# Redesigning a minibinder against a DUF6415 family protein from Streptomyces

The target is a DUF6415 family natural product biosynthesis protein from Streptomyces; the sequence used may be one domain of it.

Target sequence: MVDETHATPGVAQKAREPAPAVVVEDVQAAIDRALADREALPRYEDLCRLYVEVRRHADVLLPIVAQRINALNKGTPEWDGKRCRLDLVTHELNQGLGEGLQSAARRVRSLGHTLRWLLDASGQSAPEGDRW

The site is mostly helical, running from Pro77 to Thr114, with a short loop at Lys74 to Thr76. Its chemistry is mixed: an apolar patch around Cys84 and Leu88, acidic residues at Asp80, Asp87 and Glu92, and many arginines, among them Arg83, Arg85, Arg106 and Arg109. The binder is an 88-residue minibinder.

Starting binder: MSDEDLEPYNMRVIIQNGDQKIELDVEVYGRDDDRRFFEERAEDIVEMFAKVFLEHYEADEDPRIRAILSDEDGNQVFVFDELLEDED

Predicted complex (target, then binder):
Amino acid sequence: MVDETHATPGVAQKAREPAPAVVVEDVQAAIDRALADREALPRYEDLCRLYVEVRRHADVLLPIVAQRINALNKGTPEWDGKRCRLDLVTHELNQGLGEGLQSAARRVRSLGHTLRWLLDASGQSAPEGDRW
Amino acid sequence: MSDEDLEPYNMRVIIQNGDQKIELDVEVYGRDDDRRFFEERAEDIVEMFAKVFLEHYEADEDPRIRAILSDEDGNQVFVFDELLEDED
């Protein structure tokens, strides 16, 4: 056995990042921007920026929410409902923005609702009596 | 009769909204000997998918939802296929 794991030379550290902290105010600000009523559609580039920001927060929250749901008693109405929403949310996050300005605007608004739900379901804003 | 654990059964959920199609396999937990429990649970889950879909997507077309719950032998024990909105 000559084959030990080649440590990848020249690859600096970044080997394991610390668990990201959830900054609720930053998540809420992203939610507020995604759900903002606007007189005119934003430019597509602005929607892309907002999408990236919302998706980053969602990526942090999603595993937290999934873990909390998986800890519930399976086969209860609570588990069924939360699992259903998690599945739909996961599908939505895999779709991206779509094409066209109006489609992208609709998806960013939908992602705002998704991020709001993820924040609530994660327990980060109401860690006790988590009725999400 | 005595049952300590619920078992997972597969329900295929398909939501069609114009050109958009969402296909998911979900687990419905239940007991082999409680068909009413399965039917009520499946209906609740389908209604929740409908609600969550309408909250997340603008319905440019009247969306349609179909759900098929299968037993351990692959037989369909629950089928749902309806428009999601206001086709009263």

It met the target mainly through strand 2 and helix 1. Leu24 and Phe49 covered the apolar patch, Arg41 paired with Asp80, and His56 reached Ser110 and Thr114. Structures and binding outcomes alike were computed from models of the complex; none was measured.

1. The first variant combined Gln20 to Tyr, on strand 2, with Phe49 to Tyr, on helix 1. In this binder, the pair was predicted to leave binding essentially unaltered, so the parent stayed. Phe49 had lain against the target's Cys84 and Leu88. Tyr49 kept both neighbors and added Asp87, with a hydrogen bond to it, while residue 20 made no lasting contact before or after. The ring stayed aromatic and similar in size, which probably explains why so little changed.

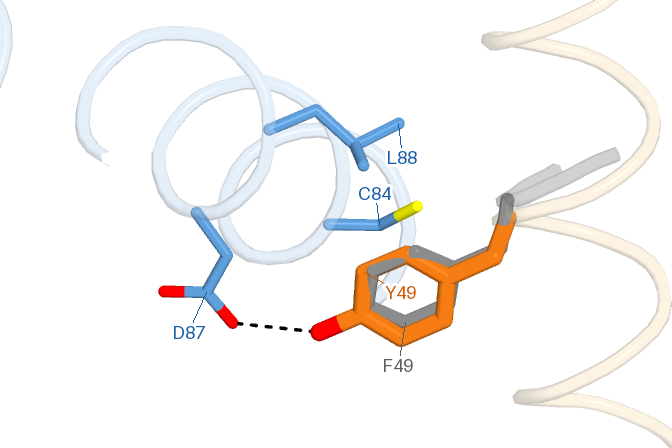
Close-up of Phe49 to Tyr, old side chain gray and new one orange, with target residues Cys84, Asp87 and Leu88 in blue. Dashes in these pictures mark polar contacts in a single prediction; some don't hold up in repeat predictions, and the text doesn't count them.

2. The next variant carried His56 to Arg at the end of helix 1, with Tyr57 to Gly and Asp60 to Glu in the loop beyond. As for these three mutations, the binder ended up binding better by prediction, and the variant became the parent. His56 had touched Arg85 and hydrogen-bonded to Ser110 and Thr114. Arg56 kept the bond to Thr114, lay against His113 and formed a salt bridge with Glu92, though it also sat near the like-charged Arg85. Pairing opposite charges at Glu92 is a plausible source of the gain, but the mutations were not separated; Gly57 and Glu60 made no steady contact.

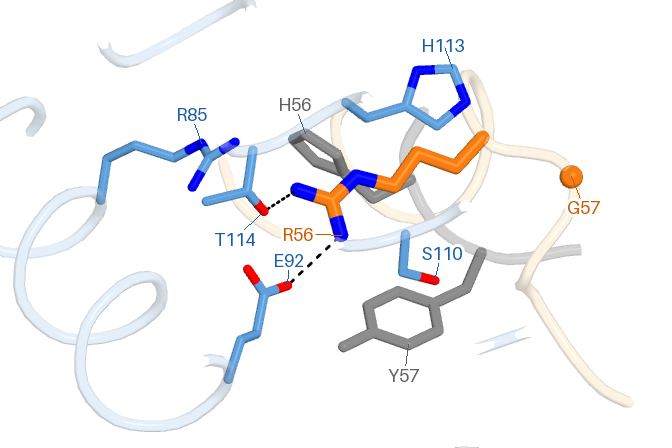
Close-up of His56 to Arg and Tyr57 to Gly, the old binder laid onto the new pose, with target residues Arg85, Glu92, Ser110, His113 and Thr114.

3. Glu27 to Gln on strand 2 was then joined by Arg41 to Asn and Val52 to Ala on helix 1. Together, these mutations within the binding region were predicted to disfavor binding strongly, and the parent was kept. In the parent, Arg41 formed a salt bridge with Asp80, hydrogen-bonded to the backbone of Gly75 and lay along Thr76 and Pro77. Val52 rested on Arg85, and Glu27 made only light contact. The model gave no reliable placement for the variant, so its new contacts cannot be read. Asn41 is shorter and uncharged, so losing the pairing with Asp80 may have contributed.

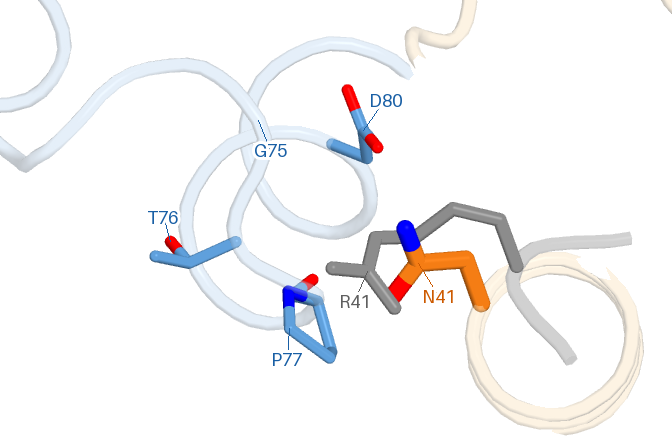
Close-up of Arg41 to Asn, with target residues Gly75, Thr76, Pro77 and Asp80.

4. Three helix 1 positions changed next: Arg41 to Gln, Ile45 to Phe and Phe49 to Ser. As a variant of the parent, this was predicted to be a far weaker binder, and it was dropped. Arg41 had held Asp80 and the Gly75 backbone, Ile45 had sat on Cys84, and Phe49 had covered Cys84 and Leu88. Again the modeled pose was too uncertain to show what replaced them. Serine is small and polar, a poor substitute for phenylalanine over an apolar patch, but the loss cannot be assigned to one mutation.

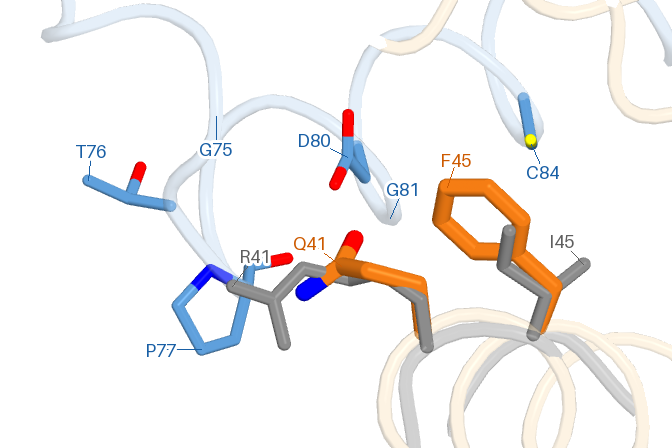
Close-up of Arg41 to Gln and Ile45 to Phe, the variant laid onto the earlier design's pose, with target residues Gly75, Thr76, Pro77, Asp80, Gly81 and Cys84.

5. Asp25 to Glu on strand 2 was combined with Phe37 to Leu and Arg41 to Gln on helix 1. In this binder, the trio was predicted to reduce binding severely, leaving the parent in place. Asp25 had only grazed Asp87, and Phe37 had lain against Gly75; Arg41 had made the salt bridge to Asp80. No dependable pose emerged. Glutamine is polar but uncharged, so it cannot replace that salt bridge, which may be part of the reason.

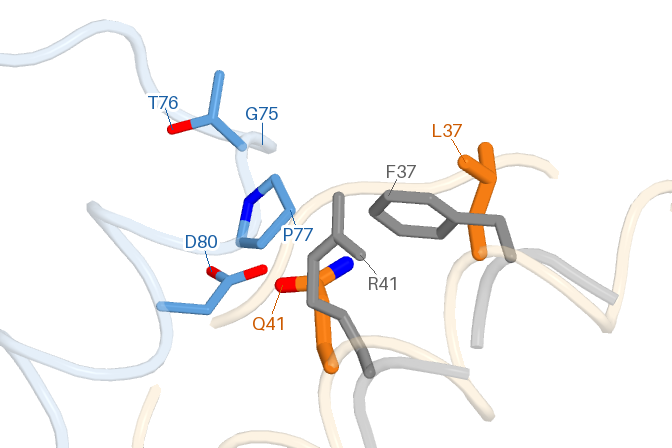
Close-up of Arg41 to Gln and Phe37 to Leu, the variant laid onto the earlier design's pose, with target residues Gly75, Thr76, Pro77 and Asp80.

6. This variant paired Leu24 to Pro, on strand 2, with Phe49 to Leu, on helix 1. As for the two mutations, the binder ended up binding far worse by prediction, and the parent stood. Leu24 had rested on Leu88 and His91, next to the ground covered by Phe49. The variant had no trustworthy pose. Proline fits poorly within a strand, which may have disturbed this edge of the interface, though Leu49 could also have mattered.

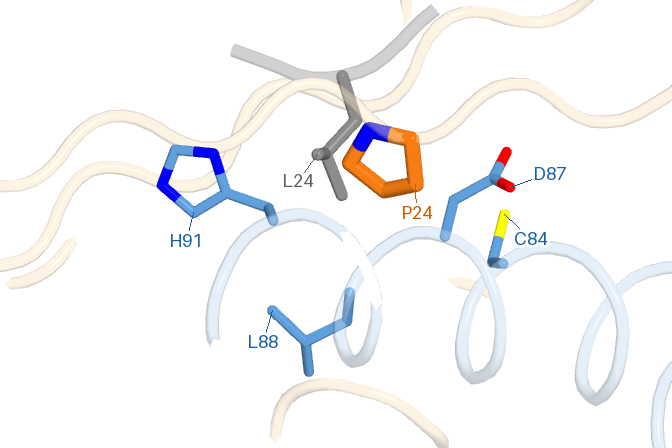
Close-up of Leu24 to Pro, with target residues Cys84, Asp87, Leu88 and His91.

7. Two strand 2 residues changed: Leu24 to Phe and Glu27 to Asp. Within the binding region, this pair was predicted to favor binding by a large margin, and the variant became the parent. Phe24 touched the same residues as Leu24, Leu88 and His91, but with a larger, aromatic side chain. Glu27 had merely brushed Trp79 and Asp80, whereas the backbone of Asp27 hydrogen-bonded to Arg83. Tyr29 also reached Arg83. Fuller apolar cover from Phe24 is a reasonable explanation, but the two mutations were never tested apart.

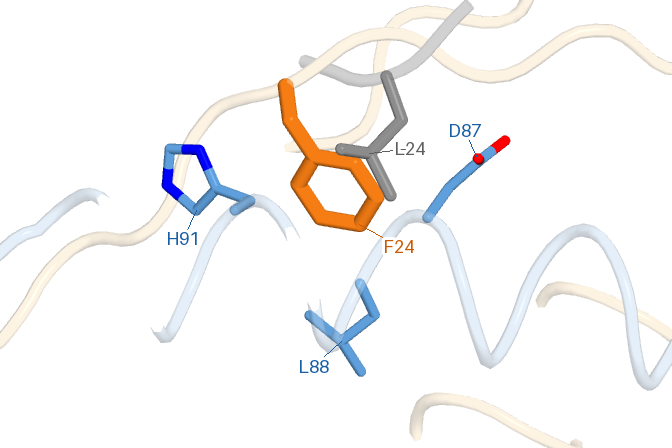
Close-up of Leu24 to Phe, with target residues Asp87, Leu88 and His91.

8. Met1 to Ile, in the N-terminal loop, came with Val28 to Ile on strand 2. As a variant of the parent, this was predicted to be a stronger binder, and it became the new parent. Residue 1 touched nothing steadily in either design, and residue 28 only skimmed Arg83 in both. Ile45 regained Asp80, while Tyr29 let go of Lys74. These small shifts do not clearly explain the gain.

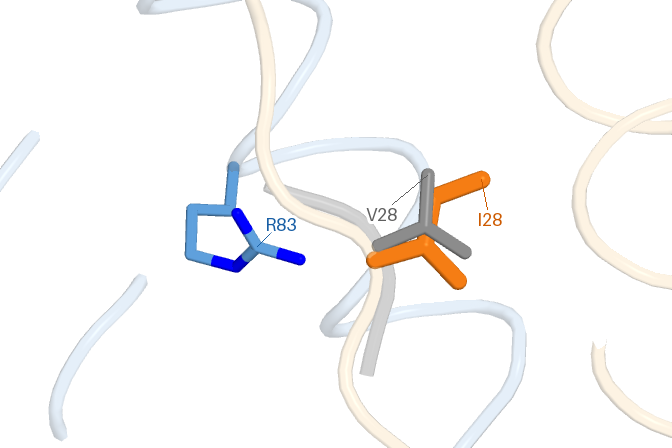
Close-up of Val28 to Ile, with target residue Arg83.

9. Strand 2 then took three mutations: Lys21 to Arg, Asp25 to Val and Asp27 to Glu. In this binder, they were predicted to reduce binding greatly, and the parent was retained. The backbones of Lys21 and Asp27 had hydrogen-bonded to Gln95 and Arg83, respectively. Both bonds disappeared, leaving only slight contact with Gln95 and Cys84. Residue 25 had no steady contact either way. Losing two backbone bonds probably hurt, though which mutation was responsible is unclear.

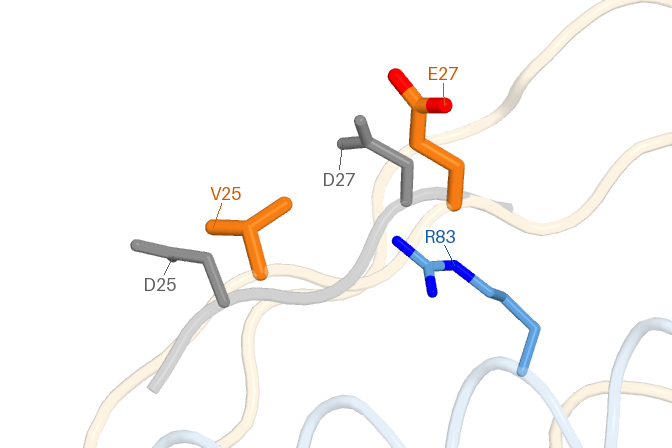
Close-up of Asp27 to Glu and Asp25 to Val, with target residue Arg83.

10. Asp44 to Ser on helix 1, Glu58 to Asp in the following loop and Ala67 to Leu on strand 3 came together. As for this combination, the binder ended up binding much worse by prediction, so the parent remained. Glu58 had formed a salt bridge with Arg109 and a hydrogen bond to His113; Asp58 bonded to Ser110 instead. Positions 44 and 67 had no steady contacts before the change. Aspartate has the same charge but is shorter, which may explain the lost reach to Arg109. The Asp27 backbone bond to Arg83 vanished too.

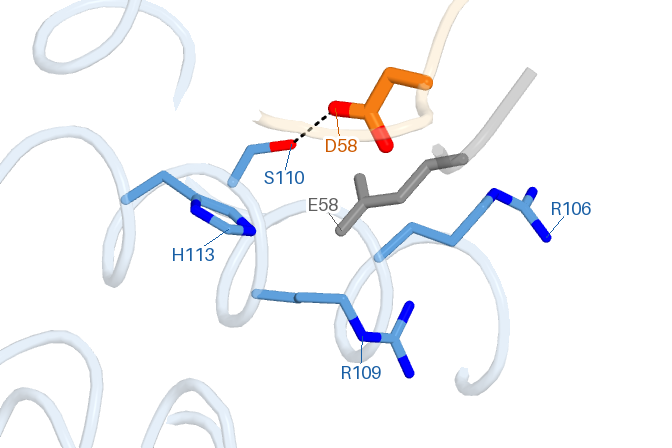
Close-up of Glu58 to Asp, with target residues Arg106, Arg109, Ser110 and His113.

11. Val26 to Ser on strand 2 was tried with Arg31 to Tyr in the neighboring loop. The two mutations were predicted to disfavor binding to the target strongly, and the parent was kept. Ser26 still lay against Cys84 and Asp87, and even gained a hydrogen bond to Asp87. Residue 31 made no steady contact in either design. Elsewhere, Arg83 lost both the Asp27 backbone bond and its contact with Tyr29. Swapping an apolar side chain for a polar one may have cost more than the new bond returned.

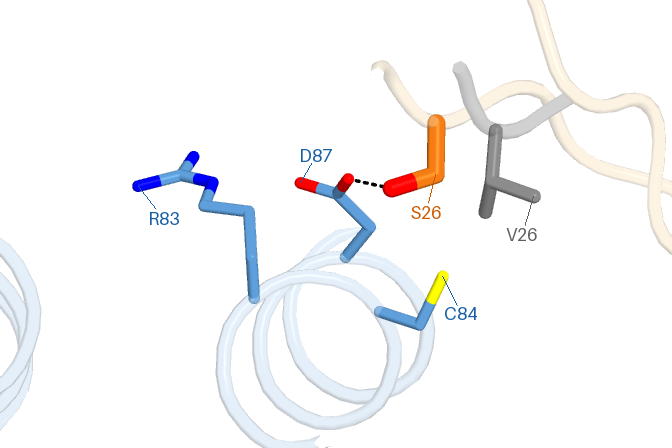
Close-up of Val26 to Ser, with target residues Arg83, Cys84 and Asp87.

12. Glu58 to Asp returned, now alongside Asp33 to Pro in a loop. As a variant of the parent, this was predicted to be a far weaker binder, and it was not carried forward. Asp58 made no steady contact at all, so the links to Arg109 and His113 were gone. Residue 33 did not touch the target before or after. The shorter acid again offers a likely reason, although Pro33 could have affected the binder's own fold.

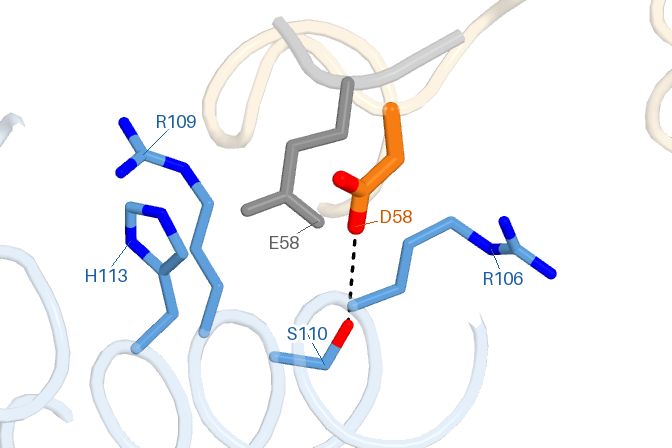
Close-up of Glu58 to Asp, with target residues Arg106, Arg109, Ser110 and His113.

13. Glu4 to Ser in a loop, Phe24 to Trp on strand 2 and Phe53 to Met on helix 1 formed the next set. In this binder, they were predicted to reduce binding heavily, and the parent stayed. Phe24 had covered Leu88 and His91, Phe53 had also leaned on Leu88, and Glu4 had no steady contact. The model could not place the variant with confidence. Tryptophan is bulkier than phenylalanine and may not fit here, but the other mutations leave that open.

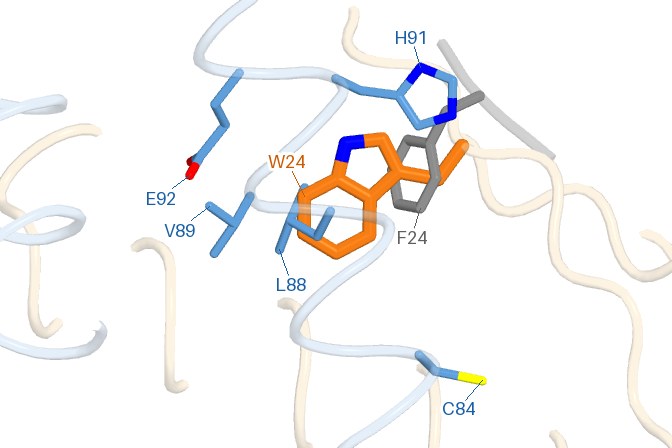
Close-up of Phe24 to Trp, the variant laid onto the earlier design's pose, with target residues Cys84, Leu88, Val89, His91 and Glu92.

14. Glu4 to Gln was paired with Phe49 to Met on helix 1. As for these mutations, the binder ended up binding far worse by prediction, and the parent held. Met49 still touched Cys84 and Leu88, and residue 4 was without steady contact throughout. However, the salt bridge from Asp19 to Arg106 and the Asp27 backbone bond to Arg83 were lost. Methionine is apolar but not aromatic, which may matter; the local contacts alone do not explain so large a drop.

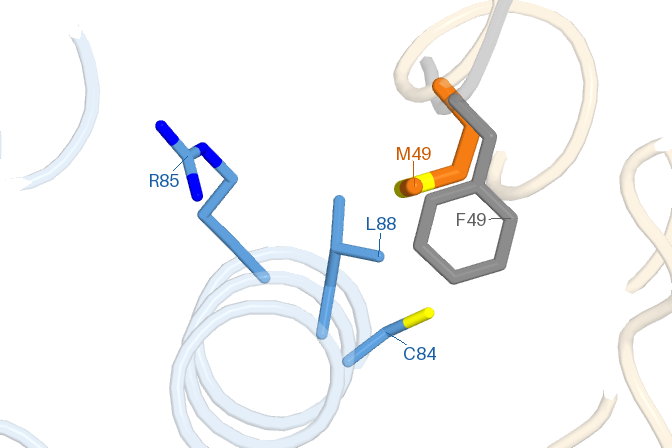
Close-up of Phe49 to Met, with target residues Cys84, Arg85 and Leu88.

15. Asp25 to Glu and Phe37 to Leu reappeared, this time with Arg41 to Met. Together they were predicted to disfavor binding to the target by a wide margin, so the parent was unchanged. Arg41 had again been joined to Asp80 and the Gly75 backbone, while Phe37 made only light contact with Gly75 and Asp25 none that was steady. The variant's pose was unreliable. Methionine carries no charge to pair with Asp80, a probable contributor.

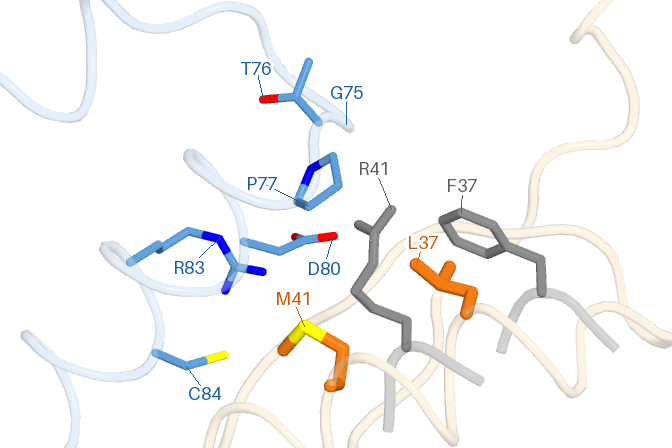
Close-up of Arg41 to Met and Phe37 to Leu, the variant laid onto the earlier design's pose, with target residues Gly75, Thr76, Pro77, Asp80, Arg83 and Cys84.

16. The last variant joined Tyr29 to Arg on strand 2 with Phe37 to Ser and Phe49 to Val on helix 1. As a variant of the parent, it was predicted to be a much weaker binder, and it was set aside. Tyr29 had touched Trp79 and Arg83; Arg29 kept only Trp79. Val49 barely reached Cys84 and lost Leu88. The whole pose shifted, with Arg36 newly paired to Asp80, while the Asp19 and Asp27 bonds were lost. Placing a positive charge near Arg83 may have been unfavorable, but the smaller Val49 is an equally plausible cause.

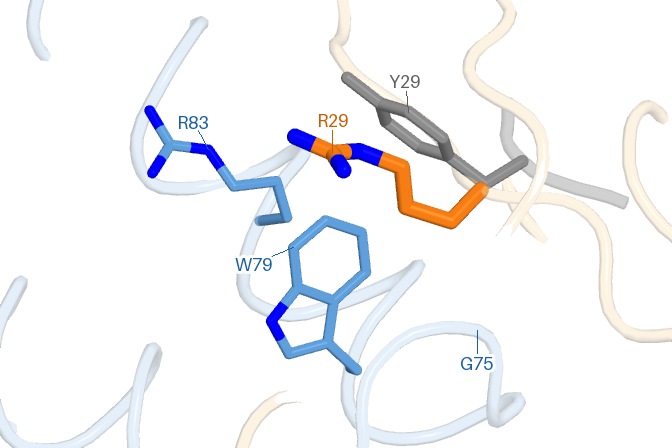
Close-up of Tyr29 to Arg, with target residues Gly75, Trp79 and Arg83.

The best design by prediction was therefore the parent set by variant 8, computed to bind far better than the starting binder. It carries Met1 to Ile, Leu24 to Phe, Glu27 to Asp, Val28 to Ile, His56 to Arg, Tyr57 to Gly and Asp60 to Glu.

Final binder: ISDEDLEPYNMRVIIQNGDQKIEFDVDIYGRDDDRRFFEERAEDIVEMFAKVFLERGEAEEDPRIRAILSDEDGNQVFVFDELLEDED

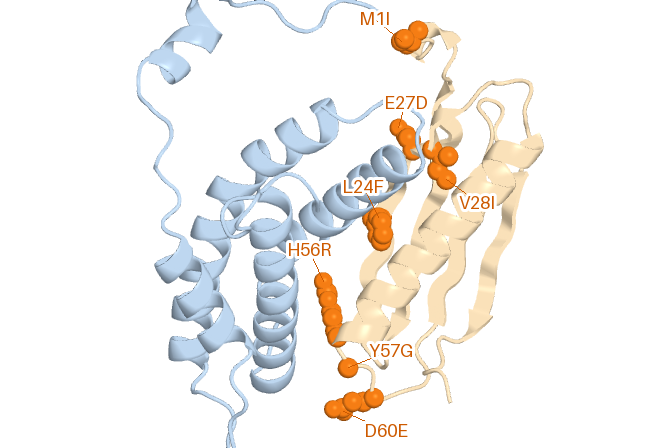
The whole final complex, target pale blue and binder pale orange, with the side chains that differ from the starting binder shown as orange spheres.

What does this target want from a binder? At its apolar patch, the predictions favor aromatic side chains. Position 24 did best with Phe, while Pro and Trp came with large losses. Position 49 tolerated Phe or Tyr, but Ser, Leu, Met and Val all accompanied much weaker predicted binding. Val26 suits the edge of this patch better than Ser, as far as one paired trial can show.

Around the patch, charge and reach appear to matter. Position 41 seems to need Arg, for Asp80 and the Gly75 backbone; Asn, Gln and Met all appeared in failed combinations. Position 58 favors Glu over the shorter Asp, to reach Arg109 and His113. Arg56 is favored for its link to Glu92, and Asp19 adds a salt bridge to Arg106. On strand 2, Asp27 is preferred to Glu, in keeping with its backbone bond to Arg83, and Tyr29 is a safer neighbor for that arginine than another positive charge.

The predictions therefore advise against uncharged residues at 41, small or non-aromatic ones at 49, and proline in the contacting strand. Every variant combined mutations, so these are well-supported preferences at 41 and 49, where several replacements agree, and more tentative ones elsewhere.